# Fitting a nanobody to excinuclease ABC subunit B

A surface that mixes hydrophobic and charged side chains poses a double problem: a binder must cover the former without stranding the latter away from water. This site on excinuclease ABC subunit B from Paracoccaceae presents that mixture across helices, strands and a loop. All structures and outcomes here are computed predictions, not assay results.

Target sequence, possibly a single domain: MSRIAPIALVCVGFLTACGTPQERCIARSTNELRAVSSLLEDVDGNLARGYGWETYEVDRSRYGFCGYRTHRKKNGDLVRHPVSCWKDYTETRNRRVAIDPVVEARKRDGLIKKQAQLAAQSRVNIAACRRAYPQTPAP

Starting nanobody: EVQLVESGGGLVQAGGSLGLSCSASGLLFSYYSMGWYRQAPGKQREFVARIRDDGRARYADTVKGRFTISRDNAKNTVYLQMNSLKPEDTAVYYCSSVAGSSRTYWGQGTLVTVSS

Co-folded model of the target and the binder:
């Protein structure tokens, strides 16, 4: 008796995470750990470099395809011509930003402590998810 | 799960004032830059204001002197005080959060309508 790993993992019409109930439970219970780990990587990088990064937006324009202009000839035929125009878009860029190394080191120390707490909690939560939503194939 | 929830949107007369707030949960708020973006019908989403974790604020040129961003780390909340409102400020306003140059979280938006 095989379990079709549900091809029904396709989440049509939803903007939520896909997966089995167990997988969704585990993902929710480890989100914060992953976020804290990412913050710690950023702070460690800032301390190593001596500066941080900040994103900002720049307005830009690009010349390109903008659709068609349609007109009717005297014989009744519709003719479509491609039209080009300037399209506005936003580009994301990075710039260096000053950091206070003492403050940044305090952030690192706090994140290390929080990461350890979340790692321990995640082990408990993952075990609870597996008990609540078993994914056992029938023998 | 990270959630950003905006509130305070509504209808206001031109020249009036409106305060928006955004409550954050599921993140270490004090480590994130918080921001406001807006999107008018048929237009691209545009930057309005951002406040860094250290309190430094930046504004789009179109709102400087009229809008003020602030944050309360004890309440996990960022605010946008909008004064001297114009019909051009009509948009859905979105709260955002970002750490460093990586992933951005977005709220659902709150509608602000400024009537002439």

Numbering runs sequentially along each chain, without an antibody scheme. Swaps are always in the binder, and each variant is built on and compared with the running best, initially the starting nanobody.

## 1. Ser102 to Tyr

Ser102, in CDR3, only grazes target Ser38. With tyrosine, the predicted interface is better than that of the running best, and the swap is kept.

The pose shifts. The ring lies against target Asn31, Arg34, Ala35 and Ser38 and hydrogen-bonds to Asn31, while binder Tyr32 and the Leu28 backbone gain hydrogen bonds to target Glu32. A large ring probably covers helix surface that serine leaves bare.

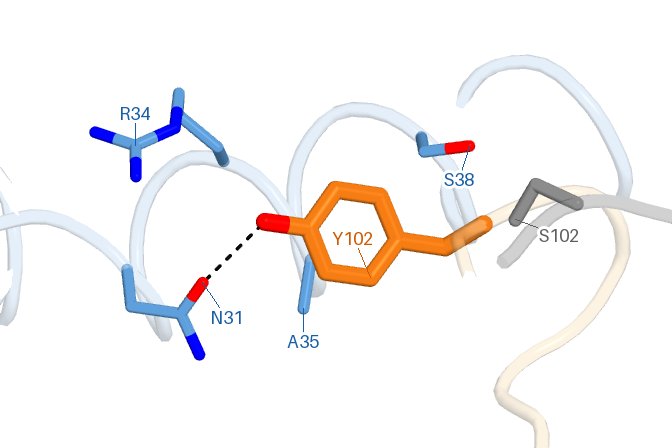
Ser102 to Tyr by target Asn31, Arg34, Ala35 and Ser38, with the old binder laid onto the new pose, the old side chain gray, the new orange and target residues blue. In every panel, a dashed line is a polar contact in that particular model; the description keeps to bonds found in a majority of the models.

## 2. Tyr31 to Leu and Ser101 to Asp

Tyr31, in CDR1, rests on target Leu39 and Leu111. Ser101, in CDR3, hydrogen-bonds to target Asp42 through both backbone and side chain. The variant is predicted to perform far worse than the running best.

No reliable pose emerges. Aspartate may repel target Asp42, and leucine may cover less than the ring, but their effects cannot be separated here.

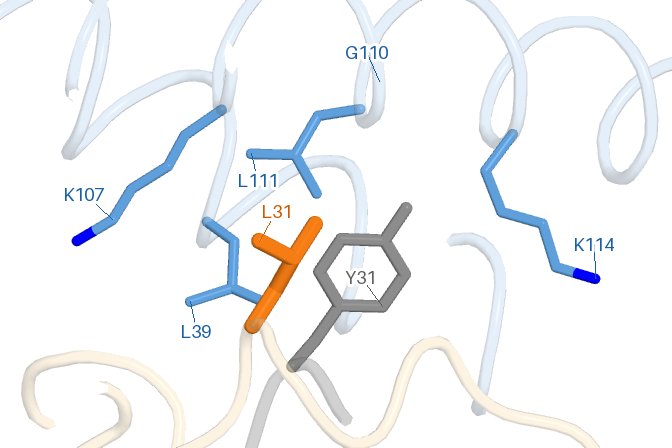
Tyr31 to Leu, with target Leu39, Lys107, Gly110, Leu111 and Lys114.

## 3. Ala99 to Leu

Ala99, in CDR3, contacts target Leu39. The leucine variant is modelled as a severely compromised binder.

Leucine also reaches target Ala35, but binder Leu28 and Tyr32 lose their hydrogen bonds to target Glu32. In this setting, extra bulk may displace CDR1, although the contacts hardly explain so large a drop.

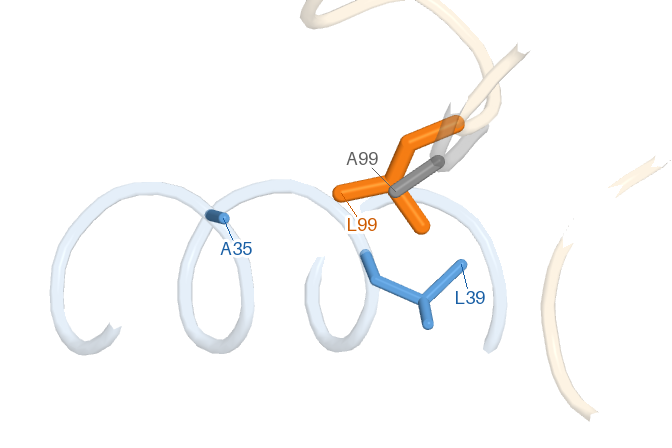
Ala99 to Leu, with target Ala35 and Leu39.

## 4. Tyr31 to Trp and Ala99 to Ile

Both old residues touch target Leu39, and Tyr31 also meets target Leu111. Under these swaps, predicted affinity goes down.

Tryptophan leaves Leu39 and spreads over target Lys107, Gly110, Leu111 and Lys114, while isoleucine touches target Ala35 and Leu39. The hydrogen bonds to target Glu32 vanish again, perhaps outweighing the added packing.

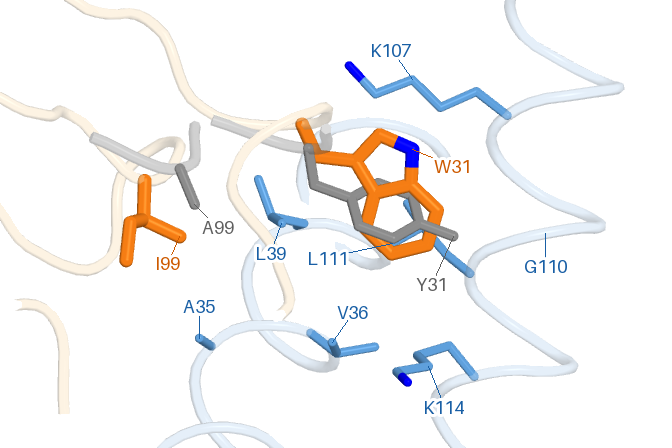
Tyr31 to Trp and Ala99 to Ile, with target Ala35, Val36, Leu39, Lys107, Gly110, Leu111 and Lys114.

## 5. Leu28 to Thr and Ser101 to Asp

Leu28, in CDR1, leans on target Lys114, and its backbone hydrogen-bonds to target Glu32. Ser101 pairs with target Asp42. The modelled interface is far worse than that of the running best.

The variant finds no dependable pose. Asp101 is shared with variant 2, which strengthens the suspicion of charge repulsion, but it is never tested alone.

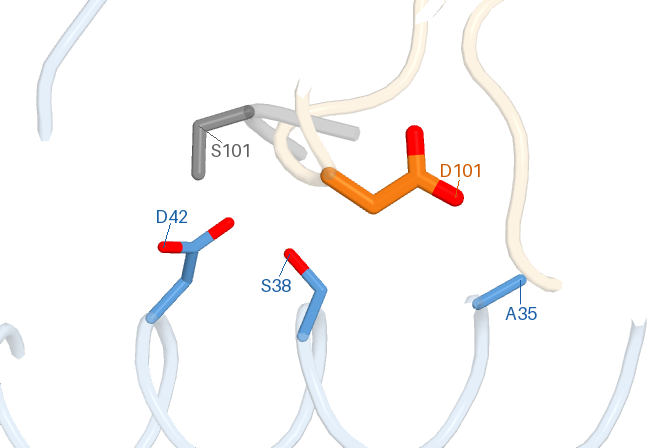
Ser101 to Asp by target Ala35, Ser38 and Asp42, with the variant laid onto the earlier design's pose.

## 6. Asp53 to Tyr

Asp53, in CDR2, forms a salt bridge with target Lys107. The tyrosine variant is expected to perform far worse than the running best.

Its placement on the target becomes uncertain. A bulky neutral ring cannot balance the lysine's charge, so the salt bridge is probably an anchor.

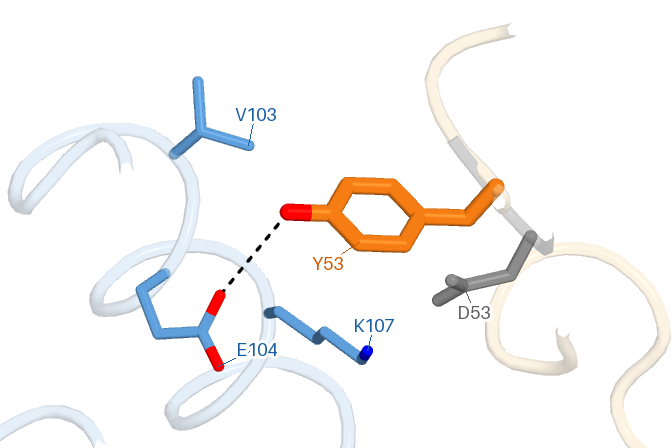
Asp53 to Tyr, with target Val103, Glu104 and Lys107.

## 7. Arg52 to Ser and Tyr102 to Asn

Arg52, in CDR2, brushes target Trp53, Glu54 and Val97. Tyr102 covers the target helix from Asn31 to Ser38. This variant is modelled as a compromised binder.

The pose shifts, Ser52 makes no lasting contact, and Asn102 hydrogen-bonds to target Ser38 and Asp42. The bonds to target Glu32 disappear. Losing the ring plausibly reverses the gain of variant 1, though Ser52 may contribute.

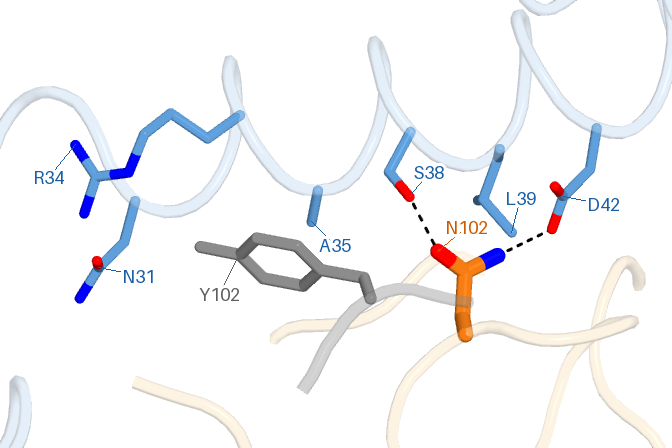
Tyr102 to Asn, with target Asn31, Arg34, Ala35, Ser38, Leu39 and Asp42.

## 8. Leu27 to Arg and Tyr32 to Ser

In CDR1, Leu27 scarcely reaches target Glu32, while Tyr32 hydrogen-bonds to it. Predicted affinity goes up, and both swaps are carried forward.

Arg27 engages Glu32 through a salt bridge and a backbone hydrogen bond, while Ser32 has no steady partner. Binder Leu28 loses its backbone bond but settles onto target Ala35 and Val36. A charged partner may suit the glutamate better, although neither swap is isolated.

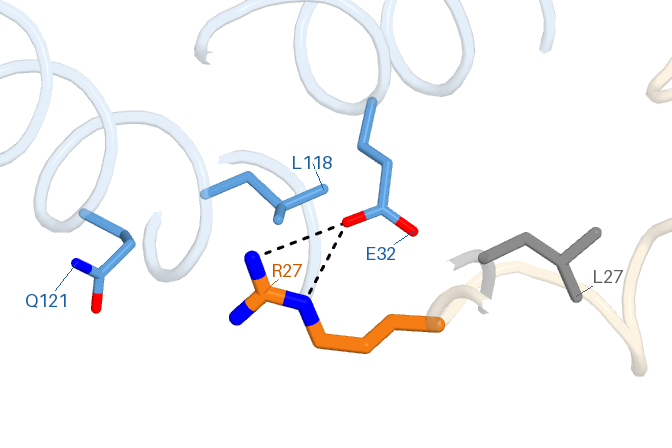
Leu27 to Arg, with target Glu32, Leu118 and Gln121.

## 9. Leu28 to Tyr

Leu28 now nestles against target Glu32, Ala35 and Val36. With tyrosine, the computed interface is worse than that of the running best.

The ring additionally reaches target Leu39, but binder Ala99 loses that contact, and the Ser101 side chain releases target Asp42. The ring seems to gain surface at CDR3's expense.

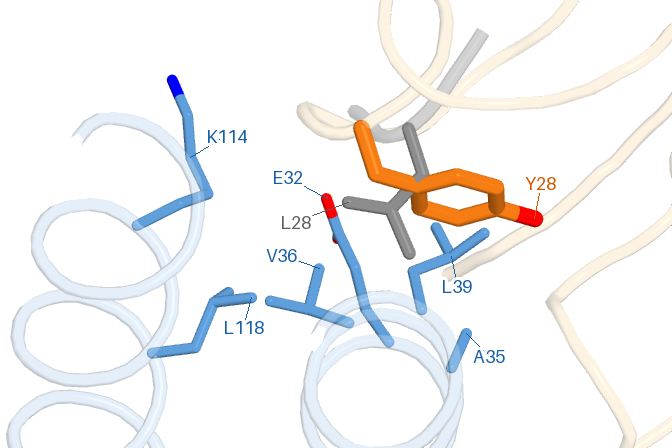
Leu28 to Tyr, with target Glu32, Ala35, Val36, Leu39, Lys114 and Leu118.

## 10. Arg50 to Val and Ala99 to Leu

Arg50, in CDR2, forms a salt bridge with target Glu57 and hydrogen-bonds to the target's Thr55 backbone. Ala99 touches target Leu39. The variant is predicted to outperform the running best, and both swaps are kept.

Val50 only skims target Glu54, and Leu99 stays on Leu39. In the binder framework, Tyr37 and Gln44 gain hydrogen bonds to the backbone of target Glu57 and Arg60, respectively. Removing arginine may let the framework settle against the strand. Leu99, costly in variant 3, apparently depends on its surroundings, which now differ at positions 27, 32 and 50.

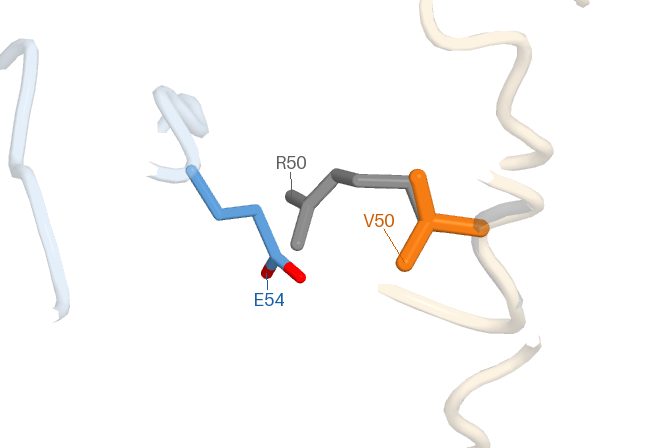
Arg50 to Val by target Glu54, with the old binder laid onto the new pose.

## 11. Tyr31 to Leu

Tyr31 lies across target Leu39, Lys107 and Leu111. With leucine as the only swap, the model gives a severely compromised binder.

The nanobody adopts a different pose, with Leu31 on target Ala119 and Arg123. Tyrosine probably helps set the orientation by spanning neighbouring helices, a reach that leucine lacks.

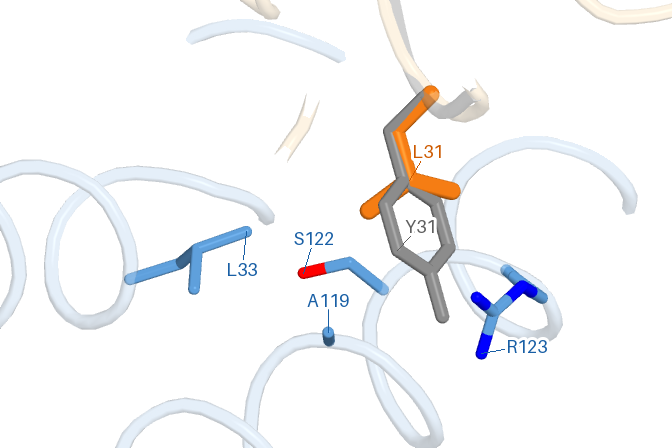
Tyr31 to Leu by target Leu33, Ala119, Ser122 and Arg123, with the old binder laid onto the new pose.

## 12. Val98 to Ile and Gly100 to Asp

These CDR3 residues both graze target Thr55, and Gly100 also lies by target Leu39 and Asp42. Computed affinity falls sharply.

No convincing pose results. Replacing glycine may crowd the loop and bring negative charge near Asp42, but Ile98 could share responsibility.

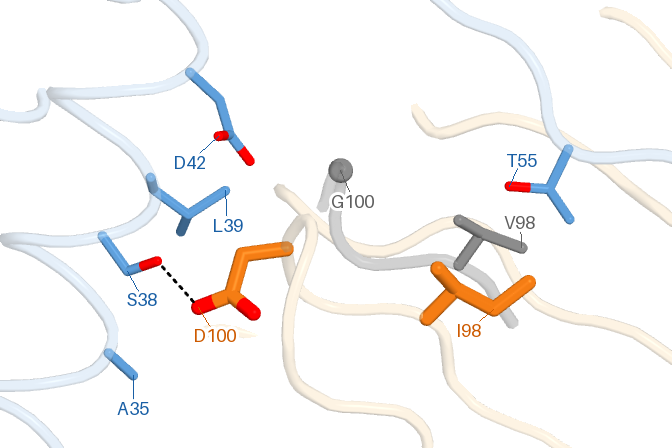
Val98 to Ile and Gly100 to Asp, with target Ala35, Ser38, Leu39, Asp42 and Thr55.

## 13. Arg56 to Phe and Tyr102 to Trp

Arg56, in CDR2, lightly touches target Ala98, Ile99 and Asp100. Tyr102 hydrogen-bonds to target Asn31 and covers Arg34, Ala35 and Ser38. The predicted interface is about equal to that of the running best, which stays unchanged.

Phe56 finds no stable contact. Trp102 preserves the packing without the hydrogen bond, suggesting that the aromatic face matters more than the hydroxyl.

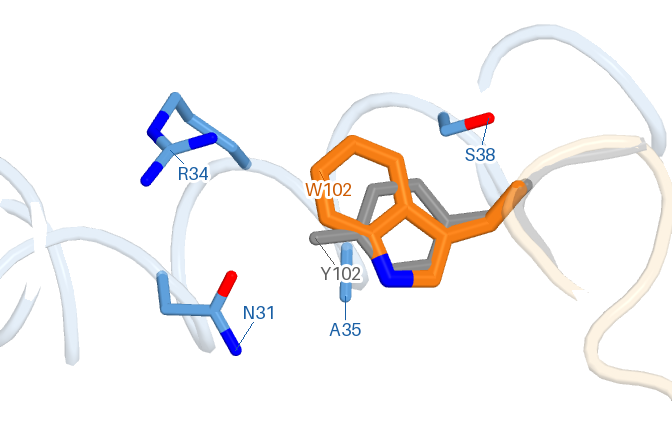
Tyr102 to Trp, with target Asn31, Arg34, Ala35 and Ser38.

## 14. Leu99 to Gln and Arg103 to Gly

In CDR3, Leu99 rests on target Leu39, and Arg103 sits near the like charge of target Arg34. The variant is expected to perform on par with the running best and is not adopted.

Gln99 only brushes target Ala35 and Leu39, and Gly103 makes no steady contact. Relieved repulsion may offset lost packing, or both effects may be small.

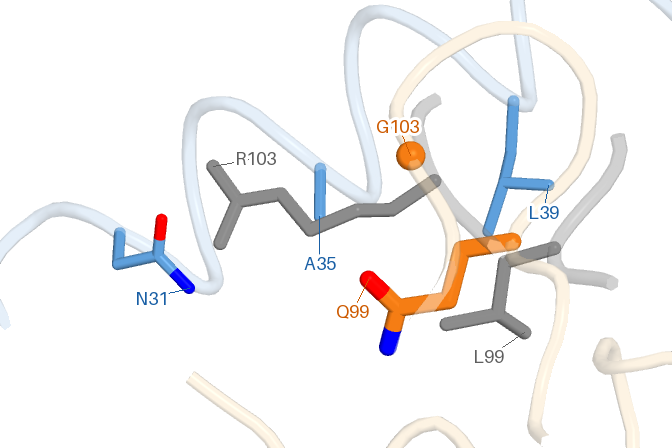
Leu99 to Gln and Arg103 to Gly, with target Asn31, Ala35 and Leu39.

## 15. Leu99 to Ala

This swap shortens the side chain resting on target Leu39. The variant is modelled as a weaker binder than the running best.

Alanine still touches Leu39, but the framework hydrogen bonds gained in variant 10 disappear. Leucine therefore helps in this background, possibly by positioning the nanobody against the strand.

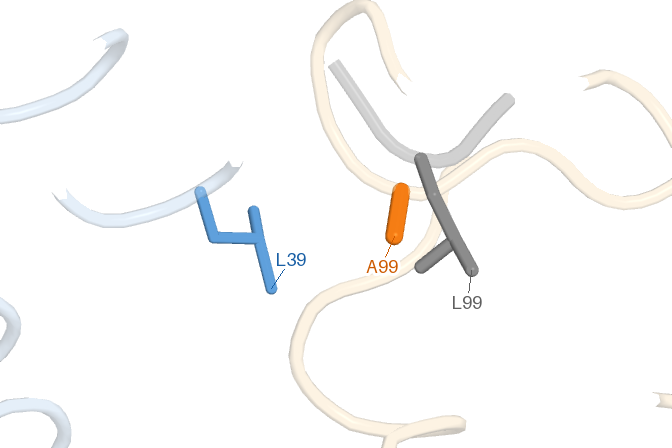
Leu99 to Ala, with target Leu39.

## What the target asks of a binder

The best design overall is variant 10, carrying Arg27, Ser32, Val50, Leu99 and Tyr102. It is predicted to bind far better than the starting nanobody, with a confidently modelled interface.

Final sequence: EVQLVESGGGLVQAGGSLGLSCSASGRLFSYSSMGWYRQAPGKQREFVAVIRDDGRARYADTVKGRFTISRDNAKNTVYLQMNSLKPEDTAVYYCSSVLGSYRTYWGQGTLVTVSS

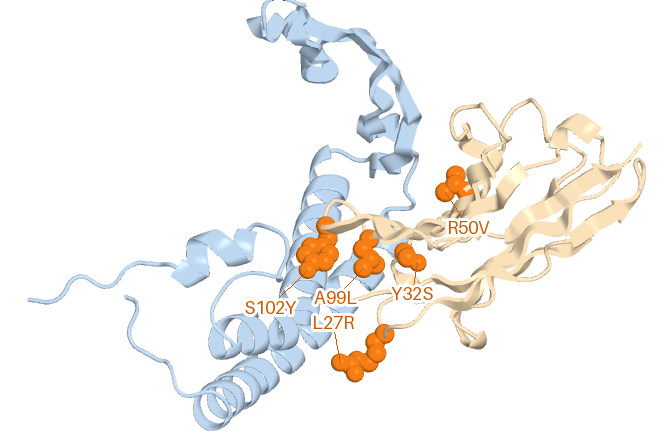
The whole final complex, with the target pale blue, the binder pale orange and side chains that differ from the start as orange spheres.

On the target helices, the predictions favor tyrosine at binder position 31, across Leu39, Lys107 and Leu111, and an aromatic ring at 102, over Arg34, Ala35 and Ser38. Leucine suits binder position 28, and also 99 when accompanied by the other retained swaps.

Around this packing, they favor complementary polar partners: binder Asp53 for target Lys107, Arg27 for target Glu32, and Ser101 for target Asp42. Along the target strands, the favored design pairs binder Arg58 with Glu54 and Arg45 with Asp59, while binder Tyr37 and Gln44 hydrogen-bond to the backbone. These last positions are never varied.

The predictions argue against leucine at binder position 31, tyrosine at 28 or 53 and, less certainly, aspartate at 100 or 101 near target Asp42. They favor added bulk only where the rest of the interface can accommodate it.